# Designing a nanobody against UPF0125 protein IPMB12_04405

The target is UPF0125 protein IPMB12_04405 from Orbaceae, or possibly one domain of it.

Target sequence: MINIEVIYALPEQSYAQTLQVNEGCTIQDAITQSGILQQVHLELPPYAVGIWGRRAQLEDLVKDGDRIEIYRELLDDPKEIRRRRGVMKRK

Starting nanobody, numbered sequentially along the chain: QVQLQESGGGLVQAGGSLRLSCAASGSISSFTALGWYRQAPGKQRELVAVIARGGTNYADSVKGRFTISRDNAKNTVYLQMDSLRPEDTAVYYCNALKLGYSAKNYWGQGTQVTVSS

Predicted starting complex, target first:
Amino acid sequence: MINIEVIYALPEQSYAQTLQVNEGCTIQDAITQSGILQQVHLELPPYAVGIWGRRAQLEDLVKDGDRIEIYRELLDDPKEIRRRRGVMKRK
Amino acid sequence: QVQLQESGGGLVQAGGSLRLSCAASGSISSFTALGWYRQAPGKQRELVAVIARGGTNYADSVKGRFTISRDNAKNTVYLQMDSLRPEDTAVYYCNALKLGYSAKNYWGQGTQVTVSS
């Protein structure tokens, strides 16, 4: 068993769960076992995940002591997508 | 489309036990996780227990008192609740999750558990 933390960062609030998982656990498995997504009661479109601030993939394995981060999909907001691409003119 | 139906709720004295059941209309082995969540009056819905392929997770407030289990042959998820307290009074919801690049939650209608002192 290894110890991990799962964090779901929202604009005004973050959710966190600390849990033990088996060796060979993927990021997807860790998020699933944490129960954290159901706490926010949202059906979410695709989201980004990371470990210790580095972008990661759902299939990546977790290690003892990892902090797994779920990034809210502010990027799916049409206004945010246009801003990030730099296509918006100056105000 | 999967339907979830809870049963086993009711009124029980503090210190007592209840077992909740959640029957699924389809195979539960196809879900990434199964769980129980609860909502007390004036509070947000909170985690009680989750069972996934890698193991279980419990809220700190129920560890050692509640046990989640599953019977894939019966497509049923259980929550054994022992040493019940008035603070456990809530509507209990069964949940099934499919997680990929998006999350799909399936919820039951809930069953009331009332623990009297």
């Amino acid at each position: 068993m290894i110890n991990i933390e799962v964090i779901y960062a929202l604009p005004e609030q973050s959710y966190a769960q600390t849990l033990q998982v088996n060796e060979g656990c993927t990021i997807q498995d860790a998020i699933t076992q944490s129960g954290i997504l159901q706490q926010v009661h949202l059906e979410l479109p695709p989201y980004a995940v990371g470990i210790w601030g580095r972008r990661a993939q759902l299939e990546d394995l977790v290690k003892d002591g990892d902090r797994i981060e779920i990034y809210r999909e502010l990027l799916d907001d049409p206004k945010e997508i246009r801003r990030r691409r730099g296509v918006m003119k100056r105000k | 489309q999967v339907q979830l139906q809870e049963s086993g709720g009711g009124l029980v004295q503090a210190g007592g036990s209840l077992r909740l059941s959640c029957a699924a209309s389809g195979s539960i082995s196809s879900f990434t996780a199964l769980g129980w969540y609860r909502q007390a009056p004036g509070k947000q819905r909170e985690l009680v227990a989750v069972i996934a392929r890698g193991g279980t997770n419990y809220a700190d407030s129920v560890k050692g008192r509640f046990t989640i289990s599953r019977d894939n042959a019966k497509n049923t998820v259980y929550l054994q609740m022992d040493s019940l307290r008035p603070e456990d009074t809530a509507v209990y919801y069964c949940n099934a999750l499919k997680l990929g690049y998006s999350a799909k939650n399936y919820w039951g209608q809930g069953t009331q558990v009332t623990v009297s002192s």

Every structure and every effect on binding described here is computed, not measured.

## CDR2 and CDR3

Does R53K+A103L send predicted binding up, down or nowhere? Up. In the binder's CDR2, Arg53 has no stable partner, whereas Lys53 forms a salt bridge with target Asp29. In CDR3, Ala103 only grazes the target, but the longer Leu103 reaches target Leu37 and Leu42. Charge pairing and hydrophobic burial could each explain the gain. This variant becomes the reference, the design that further mutations build on and are compared with.

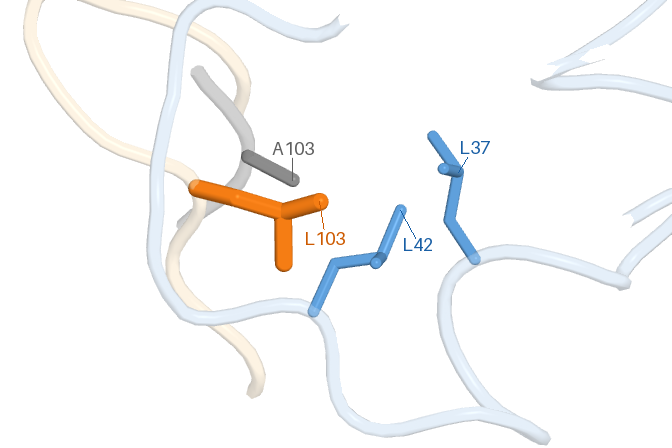
A103L beside target Leu37 and Leu42, with the old side chain gray, the new one orange and target residues blue. Each close-up shows one of several predicted models, with close polar atoms joined by dashes; the text goes by what most predictions agree on, which may be fewer bonds.

Is T56I+L97V predicted to outperform the reference? No, it falls far short. The binder's Thr56 makes a backbone hydrogen bond to target Gln33, which Ile56 hardly reaches. The binder's Leu97 rests against target Thr32, Leu37 and Gln38, while the shorter Val97 keeps only Gln38. Both mutations are dropped.

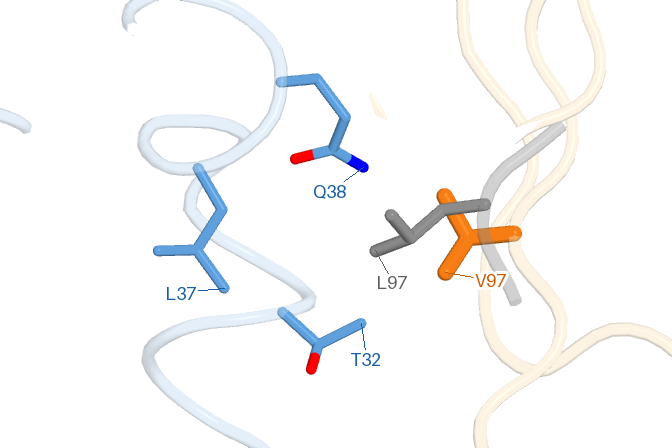
L97V with target Thr32, Leu37 and Gln38.

Would T32S+L99F count as affinity maturation? Yes, predicted affinity rises. In CDR1, the binder's Ser32 mostly gives up its predecessor's contact with target Thr32. In CDR3, Leu99 touches target Gln28 and Thr32, whereas Phe99 spreads across Gln28, Leu37, Pro46 and Leu58 and adds a backbone hydrogen bond to Gln28. The ring plausibly fills this largely nonpolar patch better, though its effect is not isolated. This is the new reference.

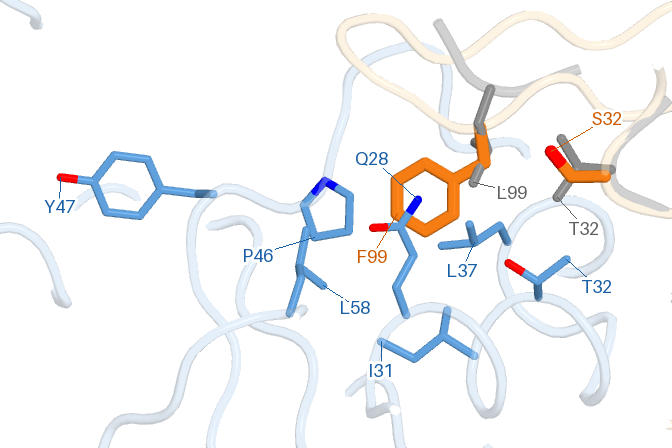
L99F and T32S near target Gln28, Leu37, Pro46 and Leu58.

## Position 99 and the CDR2 face

Should S32N+G54H+F99Y bind more tightly or more loosely than the reference? More loosely, by prediction. The binder's Asn32 stays as marginal as serine. His54 trades glycine's backbone hydrogen bond with target Asn22 for a bond to target Asp29, and the Lys53 salt bridge disappears. Tyr99 hydrogen-bonds to target Thr32 but loses Pro46 and Leu58, perhaps because its hydroxyl suits that greasy spot poorly. The reference stays.

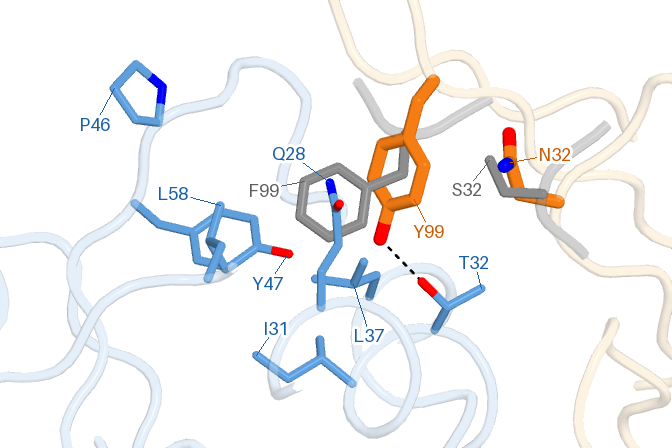
F99Y and S32N near target Gln28, Thr32, Leu37, Pro46 and Leu58.

Is V50T+F99P beneficial, detrimental or neutral? Strongly detrimental in the model. In CDR2, Thr50 replaces valine's packing against target Gln33 with a hydrogen bond to its backbone. The binder's Pro99 holds none of phenylalanine's contacts. Proline offers little reach and no backbone NH, so the vacated patch is a likely cause. Neither mutation is kept.

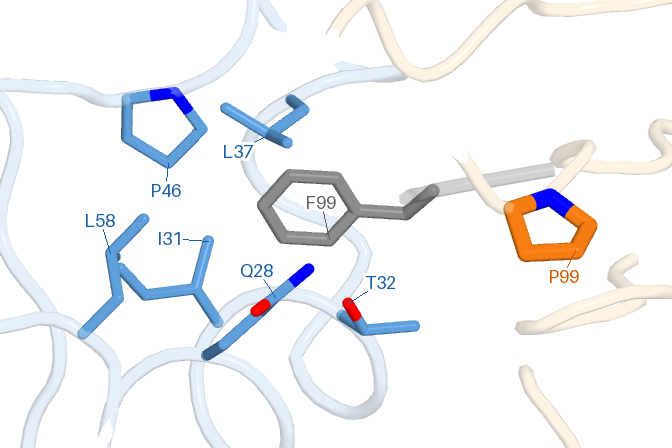
F99P with target Gln28, Leu37, Pro46 and Leu58.

How would you describe the impact of N57S+G100N+N105D? Negative, the prediction says. The binder's Asn57 hydrogen-bonds to target Gln17 and the Ser34 backbone and lies against Leu19, but the shorter Ser57 engages only Gln33. In CDR3, Asn100 is as peripheral as glycine, and Asp105 loses asparagine's bond to the target Leu42 backbone, possibly because a carboxylate cannot donate one. The Lys53 salt bridge also goes, and the variant is set aside.

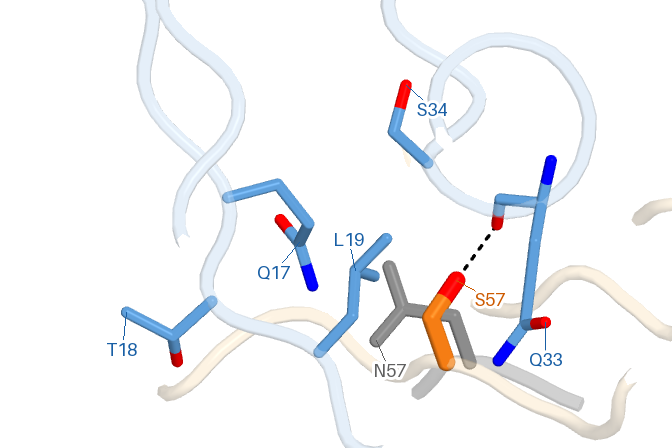
N57S among target Gln17, Leu19, Gln33 and Ser34.

Which way does G54N+F99I move predicted binding? Down. The binder's Asn54 bonds to target Asp29 in place of glycine's link to Asn22. Ile99 touches only target Thr32, suggesting that hydrophobicity cannot substitute for the ring's shape and reach. The reference is unchanged.

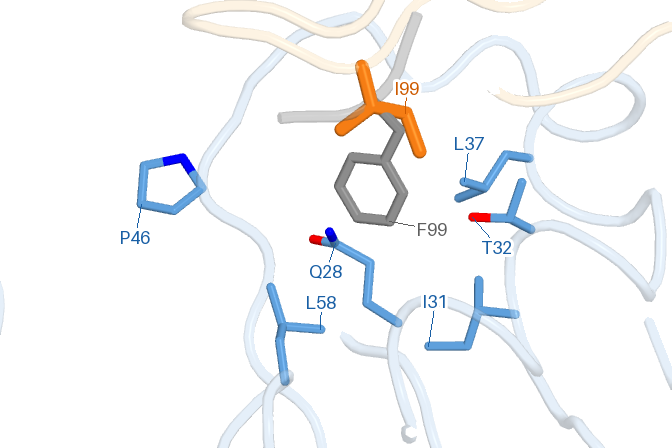
F99I with target Gln28, Thr32, Leu37, Pro46 and Leu58.

Can K53S+G55S+Y101T be expected to beat the reference? No, it underperforms badly. The binder's Ser53 cannot form the salt bridge to target Asp29, and Thr101 loses tyrosine's faint touch on target Pro45. Ser55 gains a hydrogen bond to target Gln33, which glycine only brushes, but the binder's Thr56 and Asn57 lose their bonds to target Gln33 and Gln17. One new bond apparently cannot repay those losses, and the variant is discarded.

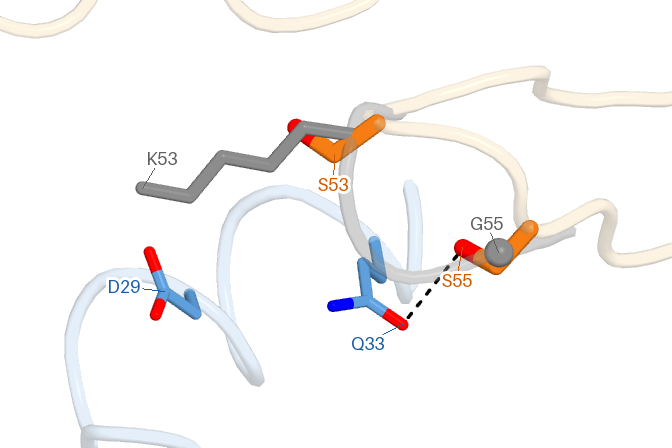
G55S and K53S with target Asp29 and Gln33.

Does K53S+F99L mature affinity? No, it erodes predicted affinity. The binder's Ser53 again leaves target Asp29 unpaired, and Leu99 retreats to target Gln28 and Thr32, giving up Leu37, Pro46 and Leu58. Either loss could be responsible, and the reference keeps Lys53 and Phe99.

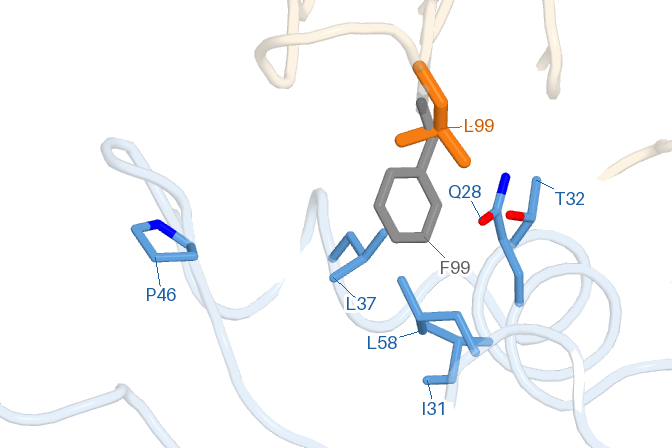
F99L with target Gln28, Thr32, Leu37, Pro46 and Leu58.

## The loop tips

Would you expect F31I+G54S+S102K to grip more tightly or more loosely? More tightly, according to the model. The binder's position 31, in CDR1, makes no lasting contact as either residue. Ser54 exchanges glycine's bond to target Asn22 for one to Gln33. Lys102 skims target Glu43, Leu44 and Pro45, where serine skims only Pro45.

Nearby, the binder's Leu97 and Leu103 pick up target Leu37, and Leu103 forms a backbone-to-backbone hydrogen bond with target Glu43, although the binder's Asn57 and Asn95 lose some contacts. A better-seated CDR3 may explain the gain, but no single mutation can be credited. All three enter the reference.

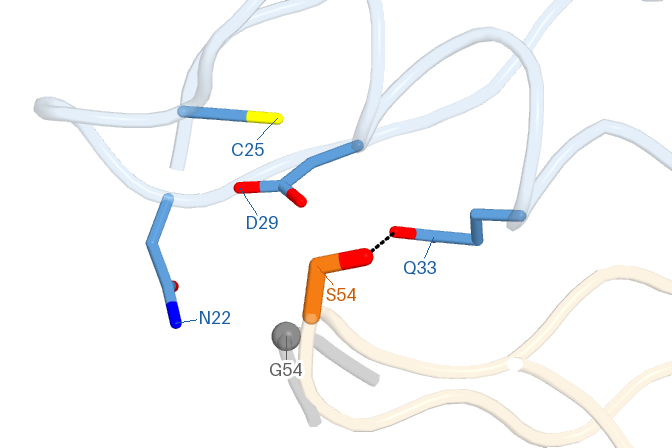
G54S with target Asn22, Cys25, Asp29 and Gln33.

Which label fits F99M+Y101F: beneficial, detrimental or neutral? Detrimental, by a large predicted margin. The binder's flexible Met99 keeps target Gln28 and Leu37 but misses Pro45, Pro46 and Leu58, all of which Phe99 now covers. Phe101 loses tyrosine's light contacts with target Leu44, Pro45 and Tyr47, and the backbone bond to target Glu43 disappears. The reference stands.

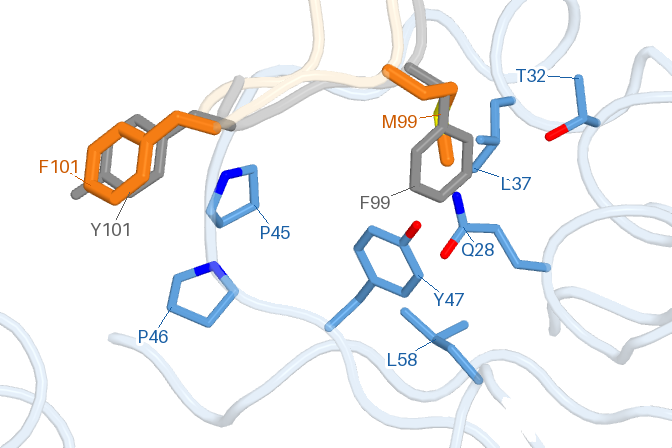
F99M and Y101F near target Gln28, Leu37, Pro45, Pro46, Tyr47 and Leu58.

What impact is A52N+K102I likely to have? A strongly negative one, in the model. The binder's Ala52 simply sits against target Gln33, while Asn52 adds hydrogen bonds to target Thr32, Gln33 and the Asp29 backbone. Ile102 retains only a graze of target Leu44. The pose shifts, however, and the binder's framework Tyr37 and CDR2 Ser54 lose their bonds to target Gly35 and Gln33. The larger side chain at 52 may gain its bonds by displacing the binder. Both mutations are rejected.

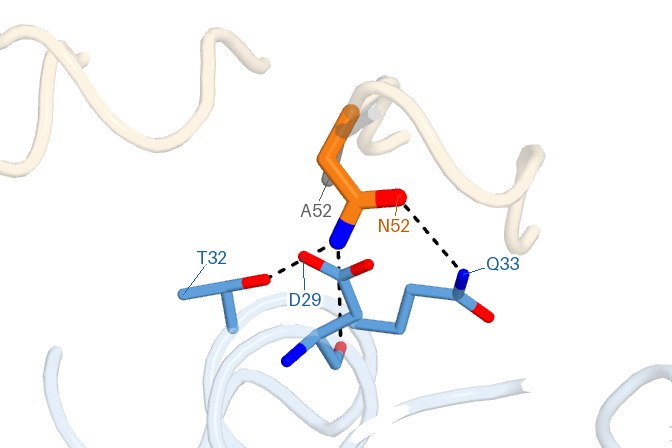
A52N with target Asp29, Thr32 and Gln33, the old binder laid onto the new pose.

Is predicted binding up, down or flat with G55R+Y58L+F99L? Far down. In the reference, the binder's Gly55 and Tyr58 only brush target Gln33 and Gln17, while Phe99 fills its patch. The variant cannot be placed reliably on the target, so there are no new contacts to explain the drop. It is not carried forward.

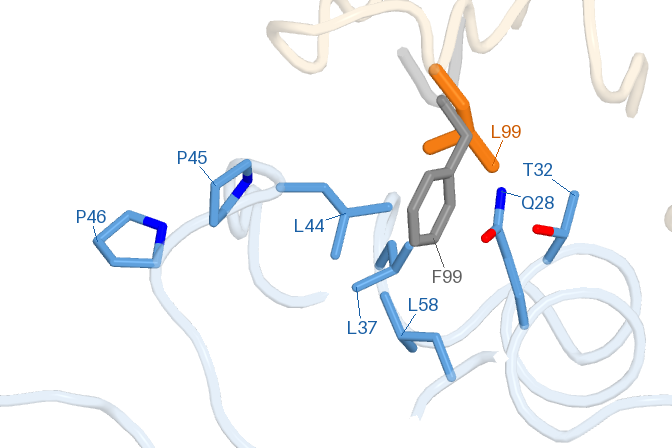
F99L with target Gln28, Leu37, Pro45, Pro46 and Leu58.

## The CDR2 turn and the flanks of CDR3

Does S54V+G100Q+N105A outperform the reference? No, it is predicted to do much worse. The binder's Val54 leans on target Asp29 and Gln33 but has no hydroxyl to keep serine's hydrogen bond. Gln100 loses glycine's slight contact with target Pro45. Ala105 gives up asparagine's bond to the target Leu37 backbone and most of its contact with Gln38. The binder's Phe99 also slips off target Pro45 and Pro46. The reference remains.

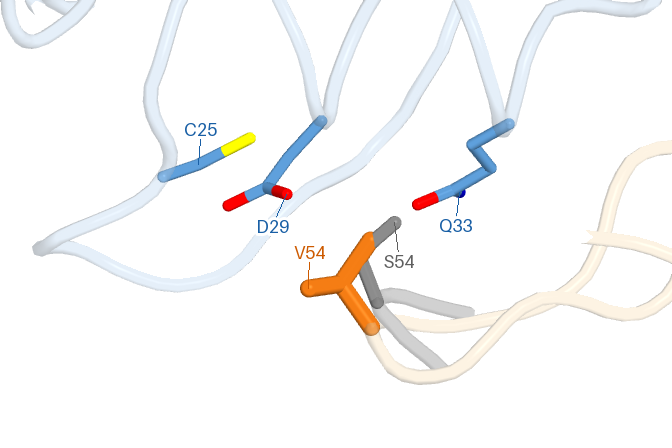
S54V with target Cys25, Asp29 and Gln33.

Is T56N+N95D an affinity-maturing change? No, computed affinity falls sharply. The direct contacts do not explain it: the binder's Asn56 keeps the backbone bond to target Gln33, and Asp95, like asparagine, rests against target Gln38. Elsewhere, bonds to target Gln17 and Glu43 vanish, hinting at an indirect disturbance. Neither mutation is adopted.

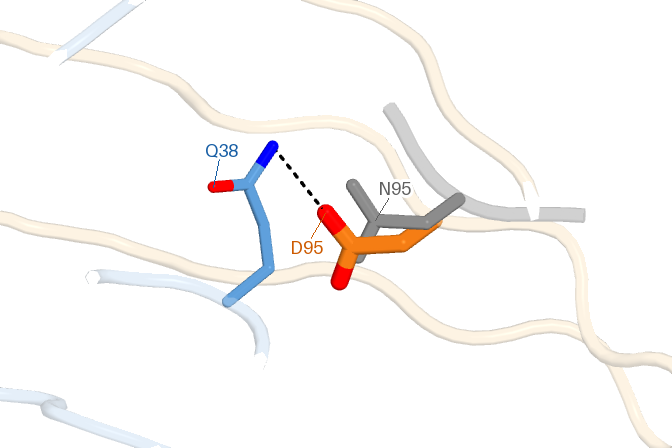
N95D beside target Gln38.

Should K53S+S54G+G100S hold the target more tightly or more loosely? Much more loosely, the model predicts. The binder's Lys53 now barely reaches target Asp29, and Ser53 loses even that. Gly54 swaps target Gln33 back for Asn22, and Ser100 loses glycine's touch on target Pro45. CDR3 also sheds contacts with target Leu37, Pro45 and Glu43, perhaps because its shape relies on glycine at 100. The reference is retained.

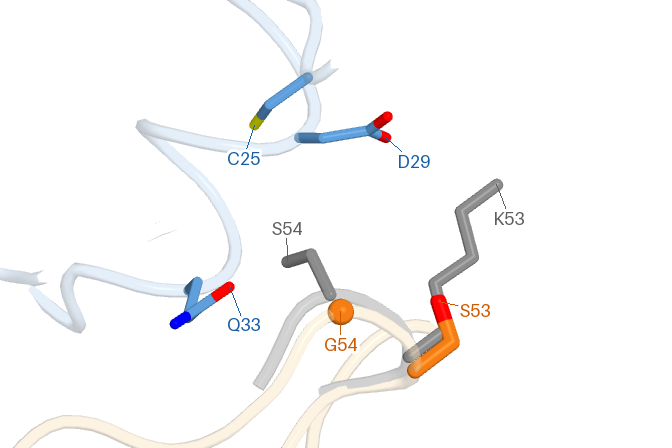
S54G and K53S with target Cys25, Asp29 and Gln33.

## What the target asks of a binder

The best design carries F31I+T32S+R53K+G54S+L99F+S102K+A103L. Its predicted binding is far better than that of the starting nanobody, and its interface is modelled with confidence.

Final sequence: QVQLQESGGGLVQAGGSLRLSCAASGSISSISALGWYRQAPGKQRELVAVIAKSGTNYADSVKGRFTISRDNAKNTVYLQMDSLRPEDTAVYYCNALKFGYKLKNYWGQGTQVTVSS

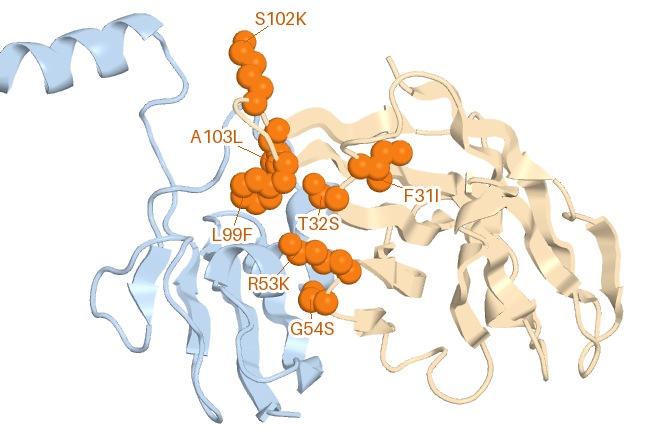
The final complex, with the target pale blue, the binder pale orange and side chains that differ from the start as orange spheres.

The predictions favor a hydrophobic CDR3 gathered around target Leu37. That means phenylalanine at binder position 99, reaching target Pro45, Pro46 and Leu58, with leucines at 97 and 103, the latter covering target Leu42 and Leu44. The binder's Tyr37, Asn95, Asn105 and Trp107 surround target Gln38.

In CDR2, they favor compact Val50 and Ala52 against target Gln33, with Ser54 and Thr56 hydrogen-bonding to it, and Asn57 linking target Gln17 and Ser34. Lysine is favored at binder position 53, near target Asp29, although its salt bridge does not persist in the final design.

Because every variant combines mutations, the cautions are inferences too. The predictions argue against replacing the binder's Phe99, Gly55 or Gly100, shortening Leu97, putting acidic residues at 95 or 105, and adding hydrogen bonds at the cost of the existing fit.